# Reshaping a nanobody against a Bacillaceae DUF2624 protein

The target is a DUF2624 domain-containing protein from Bacillaceae, and the sequence used may be just one domain of it.

Target sequence: MKIVQQIVNKKVNNITPKELLKYSKQYNIPITDQQAHTLVSVIRQQPVNIYNLEERRNLIKQIAQVTDRETARRVNELFQQLM

The site is mostly helical and brings together the target's N-terminal stretch (M1 to K11), its Y23, Q26 and Y27, and its C-terminal end (Q81 to M83). The binder is a 126-residue nanobody, numbered sequentially rather than by an antibody scheme.

Starting nanobody: QVQLVESGGGLVQAGGSLRLSCAASGRTSSIFLVGWFRQAPGKEREIVGAIIISLGATYYADSVRGRVTISRDYAQNTVYLQMNSLKPEDTAVYYCAATDKRNANSASGAEDFEYWGQGTQVTVSS

Predicted structure:
Amino acid sequence: MKIVQQIVNKKVNNITPKELLKYSKQYNIPITDQQAHTLVSVIRQQPVNIYNLEERRNLIKQIAQVTDRETARRVNELFQQLM
Amino acid sequence: QVQLVESGGGLVQAGGSLRLSCAASGRTSSIFLVGWFRQAPGKEREIVGAIIISLGATYYADSVRGRVTISRDYAQNTVYLQMNSLKPEDTAVYYCAATDKRNANSASGAEDFEYWGQGTQVTVSS
């Protein structure tokens, strides 16, 4: 796995609710504290490789279910910028 | 278009600590990834760790995991390598390197970094 992919996957799979809320403010993608905790729990149960299309699409679907479609779309745009 | 200058190297006793700095100048706003590399005499250059500037997310090689920390200072356009519990095996010339490419396919090793500093010597005595 390439260094950038290792960094991004490690950050996503080990993200804390506090870090997730920090990024949400940084990118102006508002989420609630409860949504952040729920998303972290989802990721911990099923770690993701962001660079795998199927796994990335599944994570985006779960983000949409926890938050909404627009939030998920904006998160997907951020993932695309890392690729 | 980007210049990198390392500083902070020197002689330190085993078990000691040292902080290296990598100061960037020029078109620094485009820098995506900064890596720290080292090269010991007779060995190939190897990655020590890296940081994605926008995320603050870091990577550390297994050989140094738990003993080093990479951090950044946006205001000074500087990336730091804090090294603790130094061993004689850590003796090397340390280089910082940077790339503005966001393409994950190209960031696999030293050959994927476009900008390099001159290096700073770290010597760890037993």

Structures and outcomes alike are computed, not measured, with each effect reflecting how a modelled interface is rated. Every substitution is in the nanobody, and each design is compared with the parent sequence, the best one so far.

## A57→L

Q: A57 in CDR2 rests against the target's K11. What does a leucine do here?

A: The design is predicted to bind worse. L57 reaches both I7 and K11, but the binder's S54 and L55 lose their backbone hydrogen bonds to the target's Q26 and Y23, and L55 no longer packs against Y23. The extra bulk probably displaces the loop.

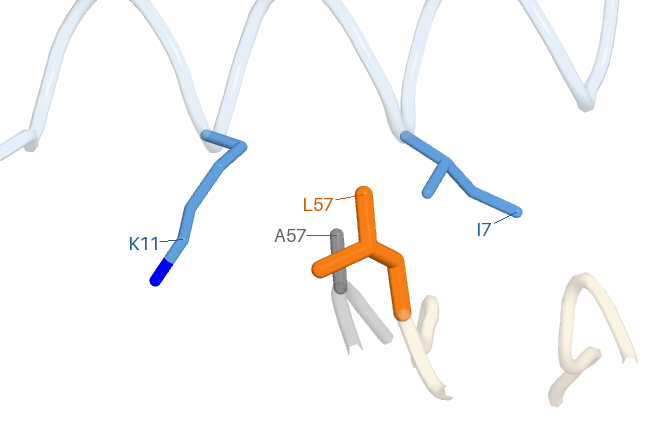
A57→L beside the target's I7 and K11, with the old side chain gray, the new one orange and target residues blue. Only one of the repeated predictions is pictured each time, with dashes for its possible hydrogen bonds; some don't hold up in repeat predictions, and the text doesn't count them.

## F32→L + R102→K

Q: F32 in CDR1 lies against the target's V4 and L82, while R102 in CDR3 has no stable contact. How do leucine and lysine compare?

A: Predicted binding is worse. Neither new residue keeps a contact, although I52 picks up the target's V4 and N105 hydrogen-bonds to its L82 backbone. Leucine may be too short to replace the ring, but this pair cannot separate the two substitutions.

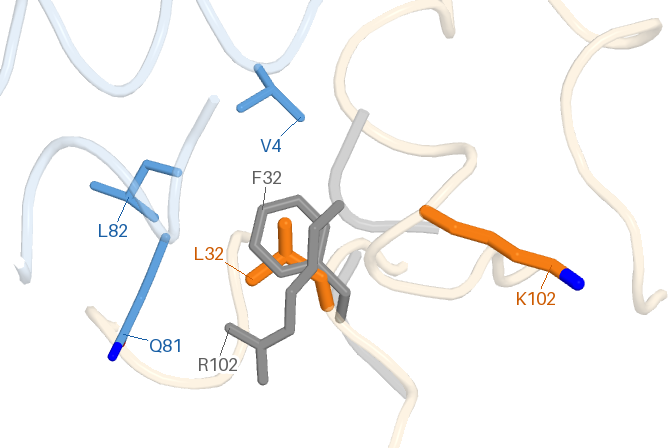
F32→L + R102→K with the target's V4, Q81 and L82.

## I52→W

Q: I52 in CDR2 meets the target's I7. What follows if it becomes tryptophan?

A: The nanobody is expected to bind worse. W52 covers I7, V8 and K11, but the pose shifts. Despite new contacts with the target's K2 and V4, the backbone hydrogen bonds from L55 to Y23 and from A107 to the target's I3 disappear. The ring seems too large for the original arrangement.

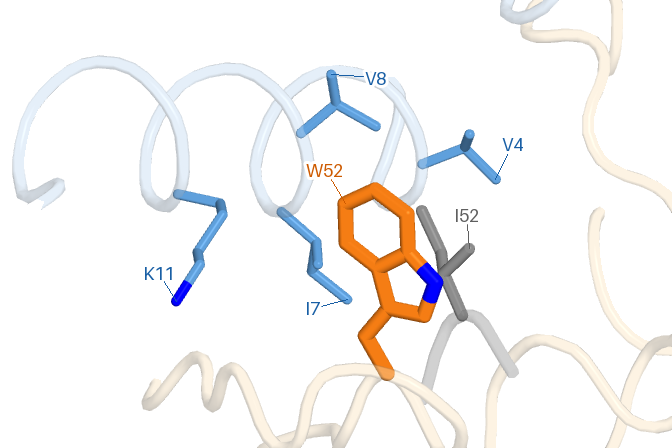
I52→W with the target's V4, I7, V8 and K11.

## R102→K

Q: R102 has no lasting hold on the target. What does lysine do by itself?

A: Predicted binding is about the same. K102 keeps the positive charge and likewise stays clear of the target, which points to F32→L as the likely cost in the earlier pair.

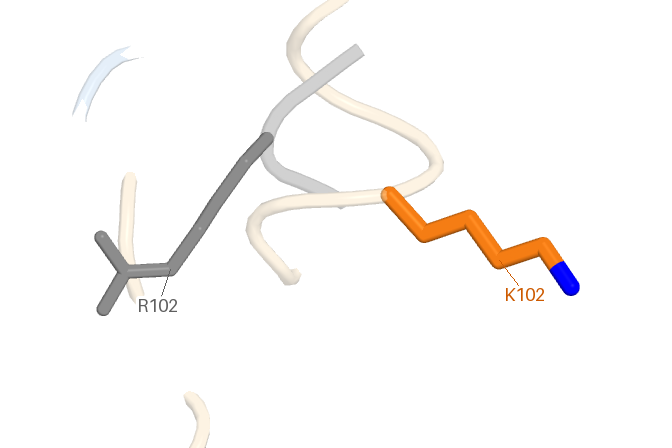
R102→K, with the old binder overlaid on the new pose and no target residue close enough to draw.

## L55→Y

Q: L55 in CDR2 nestles against the target's Y23 and L82, and its backbone hydrogen-bonds to Y23. How does tyrosine fare?

A: This design is predicted to bind far worse. It has no reliable pose, so its contacts cannot be read. A long, rigid ring plausibly fails to fit where leucine does.

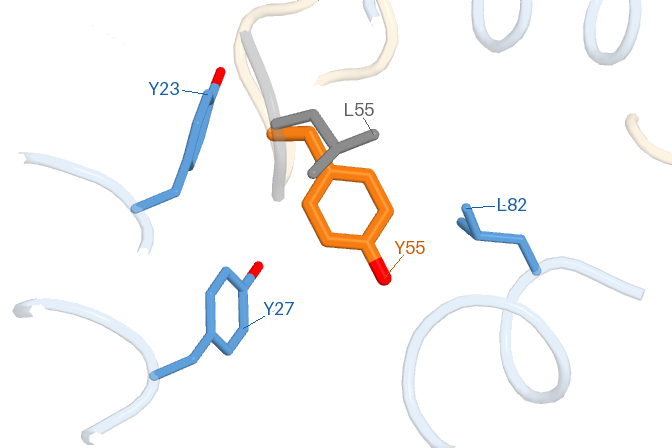
L55→Y with the target's Y23, Y27 and L82.

## I52→L + A104→Y

Q: I52 contacts the target's I7, and A104 in CDR3 just grazes its V4. What comes of leucine and tyrosine?

A: Together they are predicted to bind worse. L52 keeps I7 and Y104 settles onto V4, but S54 loses its hydrogen bond to Q26. Either substitution could be nudging CDR2 out of place.

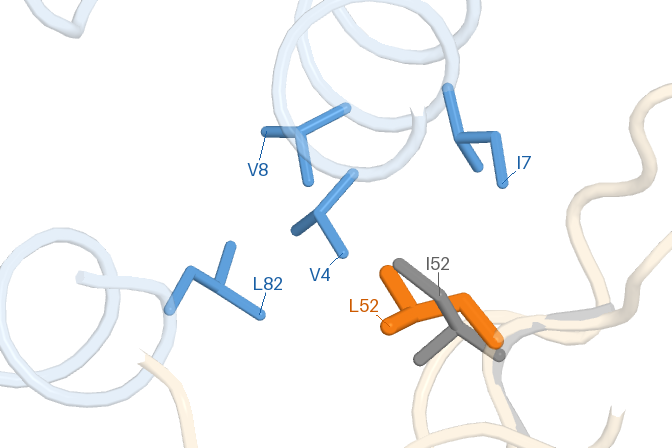
I52→L with the target's V4, I7, V8 and L82.

## S106→Y + G109→N

Q: In CDR3, S106 brushes the target's K2 and G109 its I3. What happens with tyrosine and asparagine?

A: Predicted binding hardly changes, and the parent sequence stays. Y106 packs against V4, while N109 finds no steady partner. Framework residue I47 and A107 both let go of I3, so gains and losses may cancel.

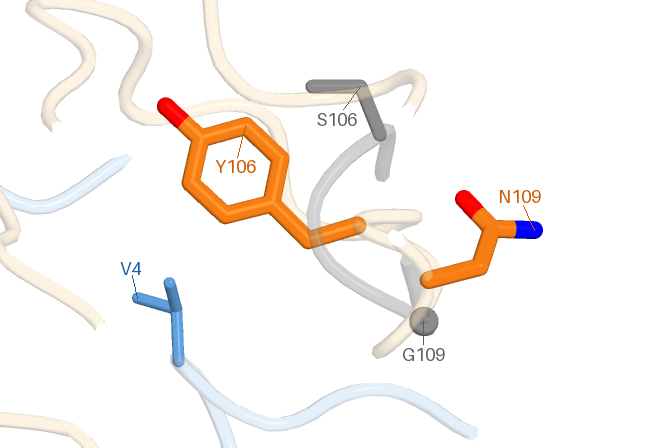
S106→Y + G109→N with the target's V4.

## S106→G + S108→T

Q: S106 skims the target's K2, and S108 skims K2 and I3. What about glycine and threonine?

A: The pair is predicted to bind better and enters the parent sequence. G106 only grazes the target, T108 has no stable contact, and A107 loses its hydrogen bond to I3. However, R102 now hydrogen-bonds to the target's Q81 backbone and lies against M83. CDR3 may be settling differently, though neither substitution can take sole credit.

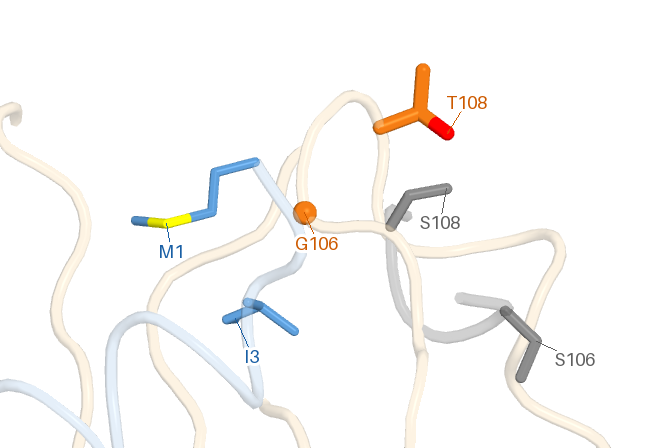
S106→G + S108→T with the target's M1 and I3, the old binder overlaid on the new pose.

## L55→P + N103→E

Q: L55 holds the target's Y23 and L82, whereas N103 in CDR3 has no regular partner. What do proline and glutamate bring?

A: Binding is predicted to be far worse, and no dependable pose emerges. Proline restricts the backbone and lacks an amide hydrogen, so it could disrupt CDR2, but the glutamate may also contribute.

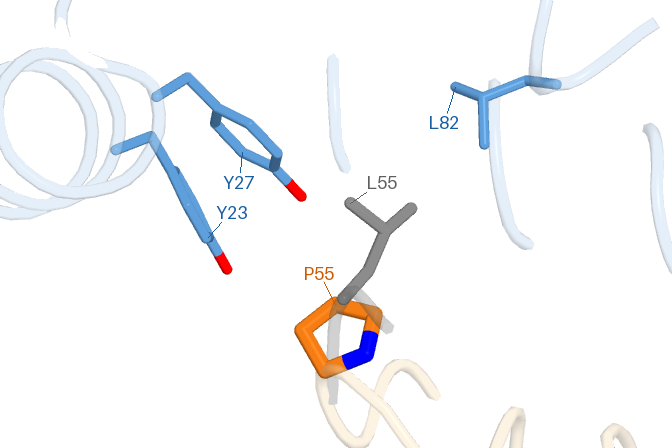
L55→P with the target's Y23, Y27 and L82.

## L55→M

Q: What if L55, lying against the target's Y23 and L82, becomes methionine?

A: The model predicts far worse binding. M55 keeps the backbone hydrogen bond and L82, and adds V8 and K11, but stops packing against Y23. Hydrophobicity alone seems insufficient, and leucine's branched shape probably matters.

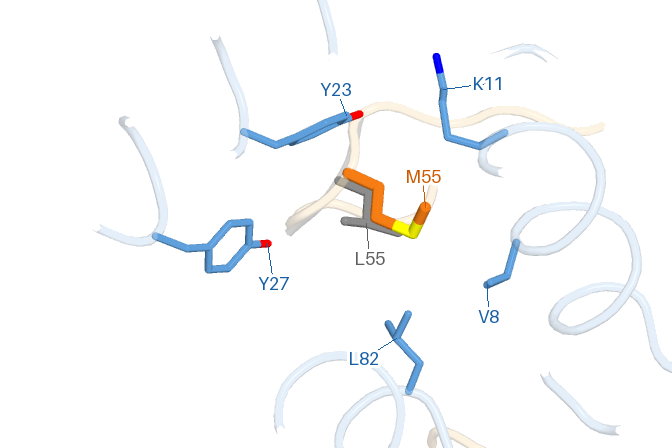
L55→M with the target's V8, K11, Y23, Y27 and L82.

## N105→F

Q: N105 in CDR3 makes only glancing contact with the target's K2 and I3. How does phenylalanine perform?

A: It is predicted to bind worse. F105 lies on V4, L82 and M83, and L33 gains I3 and V4. Yet R102 loses Q81 and M83, and Y59 trades I3 for Q6. The ring may crowd R102 away from the target's C-terminus.

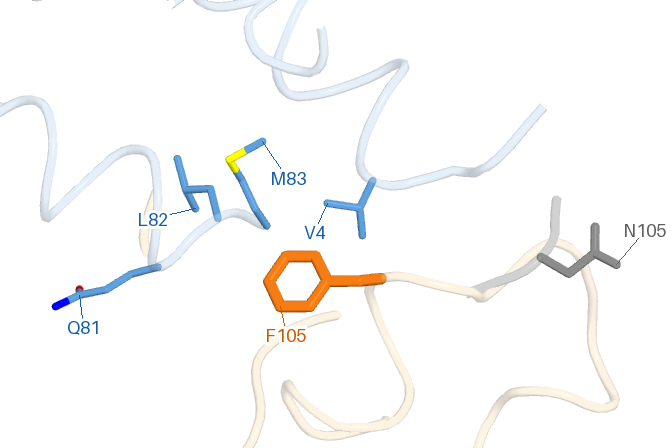
N105→F with the target's V4, Q81, L82 and M83, the old binder overlaid on the new pose.

## A57→L in the current parent sequence

Q: A57 still sits on the target's K11. What does leucine do now that CDR3 carries G106 and T108?

A: Here the design is expected to bind far worse. L57 touches K11 and Y23, but both CDR2 backbone hydrogen bonds vanish again, along with L55's packing against Y23. The repeated pattern suggests that position 57 has little spare room.

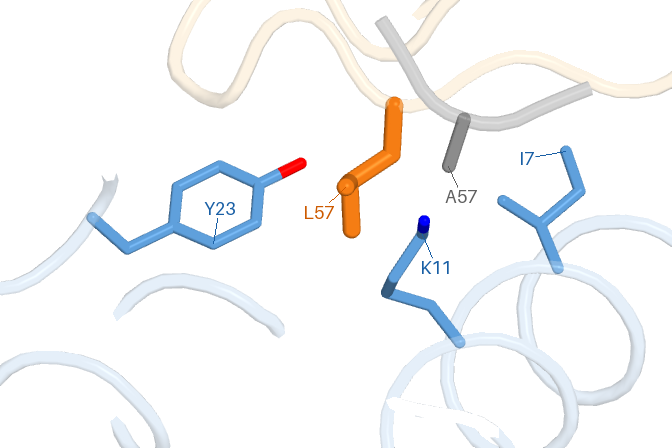
A57→L with the target's I7, K11 and Y23.

## Y59→I + R102→Y

Q: Y59 in CDR2 covers the target's I3 and I7. R102 hydrogen-bonds to the Q81 backbone and lies along L82 and M83. What do isoleucine and tyrosine do?

A: The combination is predicted to bind far worse. I59 contacts Q6 and I7, while Y102 packs against V4 and L82 and hydrogen-bonds to the L82 backbone. S54 loses Q26 and L55 loses L82, so the rearrangement may strain CDR2. Which substitution is responsible is unclear.

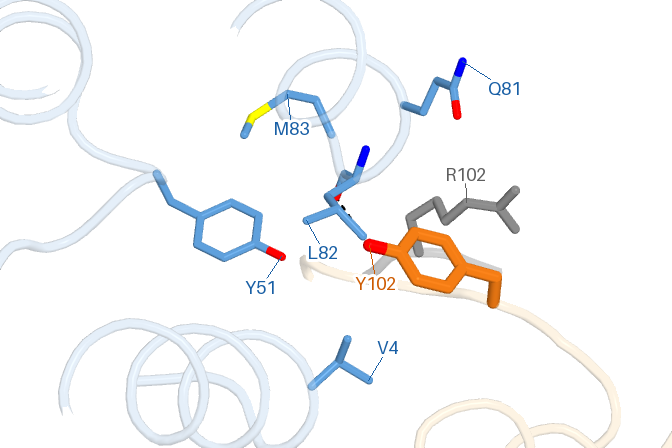
R102→Y with the target's V4, Y51, Q81, L82 and M83.

## G106→A

Q: G106 lightly touches the target's M1, K2 and I3. What is the effect of adding a methyl group?

A: Predicted binding gets worse. A106 has no steady contact, and R102 slips off M83, though other contacts appear with the target's M1, Q5 and Y51. Since tyrosine was tolerated here in an earlier pair, glycine's backbone freedom is a likelier explanation than size alone.

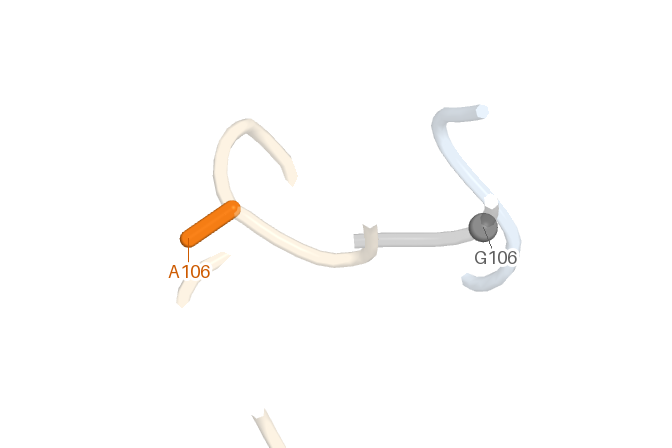
G106→A, with the old binder overlaid on the new pose and no target residue near enough to draw.

## N105→L

Q: N105 remains at the fringe of the target's K2 and I3. How does leucine fare?

A: This design is predicted to bind better and becomes the parent sequence. L105 packs against L82, L33 gains I3 and V4, and L55 moves from L82 to Y27, while F32 leaves V4 and Y59 leaves I3. Leucine apparently supplies a hydrophobic contact without displacing R102 as phenylalanine does.

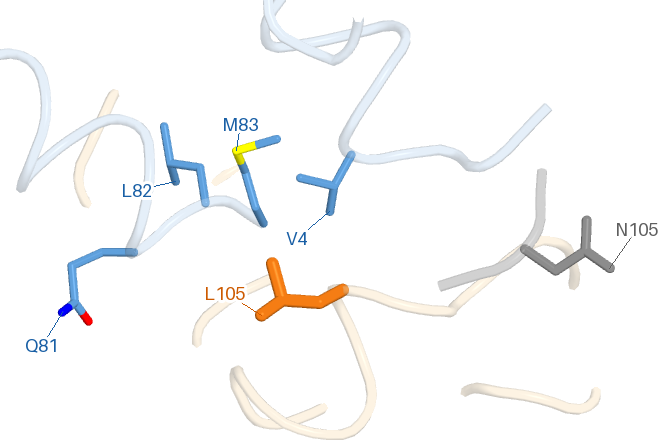
N105→L with the target's V4, Q81, L82 and M83, the old binder overlaid on the new pose.

## S54→Y + A57→Y

Q: The S54 backbone hydrogen-bonds to the target's Q26, and A57 touches its K11. What if both become tyrosine?

A: Far worse binding is predicted, with no trustworthy pose. Crowding would fit the results for leucine at 57, although the tyrosine at 54 may share the blame.

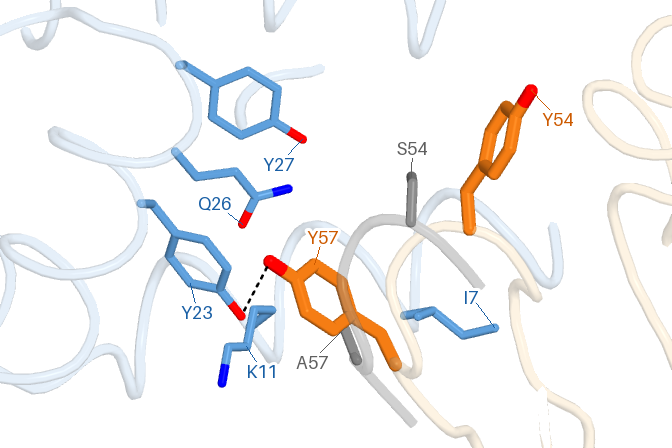
S54→Y + A57→Y with the target's I7, K11, Y23, Q26 and Y27.

## Y59→L

Q: Y59 now leans on the target's Q6 and I7. What does leucine change?

A: The nanobody is predicted to bind better, and L59 joins the parent sequence. It touches the same two residues, so the contacts do not explain the gain. Leucine may simply sit more comfortably against this helix.

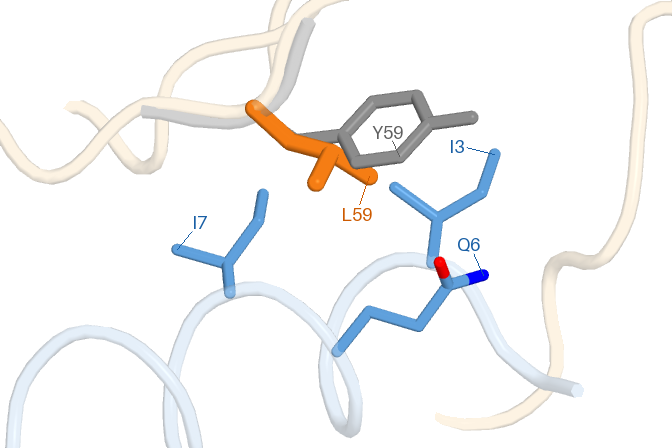
Y59→L with the target's I3, Q6 and I7.

## L33→F + T108→Q

Q: L33 in CDR1 packs against the target's I3 and V4, and T108 now rests on K2. How do phenylalanine and glutamine compare?

A: The pair is expected to bind far worse. F33 extends to I7, but Q108 only brushes K2 and I3, and F113 in CDR3 loses I3. Packing around I3 is probably disturbed, by either substitution or both.

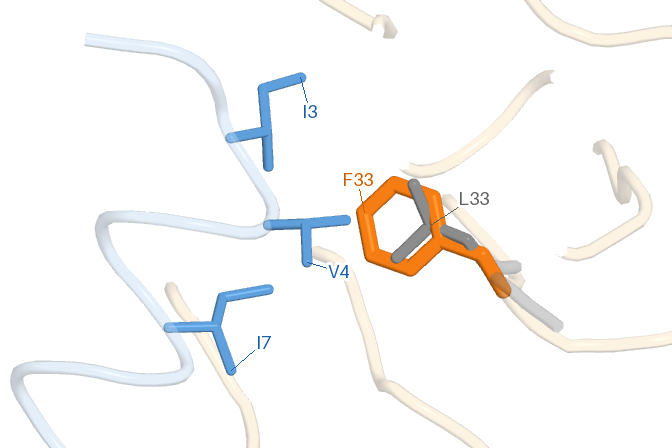
L33→F with the target's I3, V4 and I7.

## The resulting nanobody

The best design carries Y59→L + N105→L + S106→G + S108→T. It is predicted to bind far better than the starting nanobody, with a confidently modelled interface.

Final sequence: QVQLVESGGGLVQAGGSLRLSCAASGRTSSIFLVGWFRQAPGKEREIVGAIIISLGATLYADSVRGRVTISRDYAQNTVYLQMNSLKPEDTAVYYCAATDKRNALGATGAEDFEYWGQGTQVTVSS

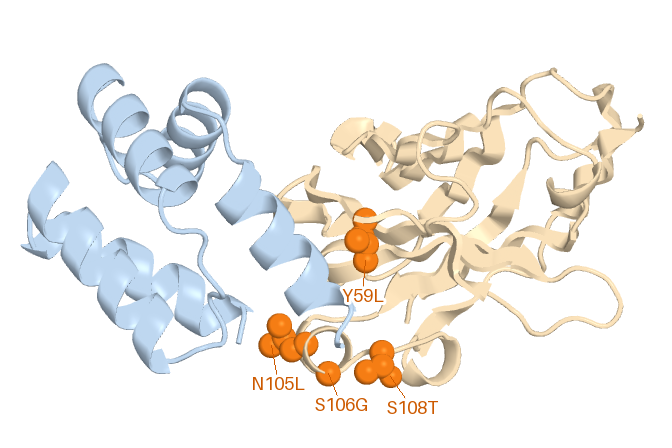
The whole final complex, with the target pale blue, the binder pale orange and the side chains that differ from the start as orange spheres.

## What this target wants from a binder

The predictions favor hydrophobic cover for the target's N-terminal helix. The binder's L33, I47 and F113 surround I3, with L33 also on V4, while I52 and L59 meet I7 and L59 also touches Q6.

In CDR2, they favor leucine at 55 against the target's Y23 and Y27, a small alanine at 57 beside K11, and intact backbone hydrogen bonds from S54 to Q26 and from L55 to Y23. In CDR3, they favor leucine at 105 against L82 and glycine at 106, accompanied by threonine at 108 on K2. In the final model, A107 regains its backbone hydrogen bond to I3, and it is K101 that bonds to the Q81 backbone.

The predictions disfavor replacing L55, enlarging position 57, and placing large rings at 52 or 105. Shrinking F32 also looks costly in the starting design. Above all, they discourage extra contacts that come at the expense of the CDR2 hydrogen bonds.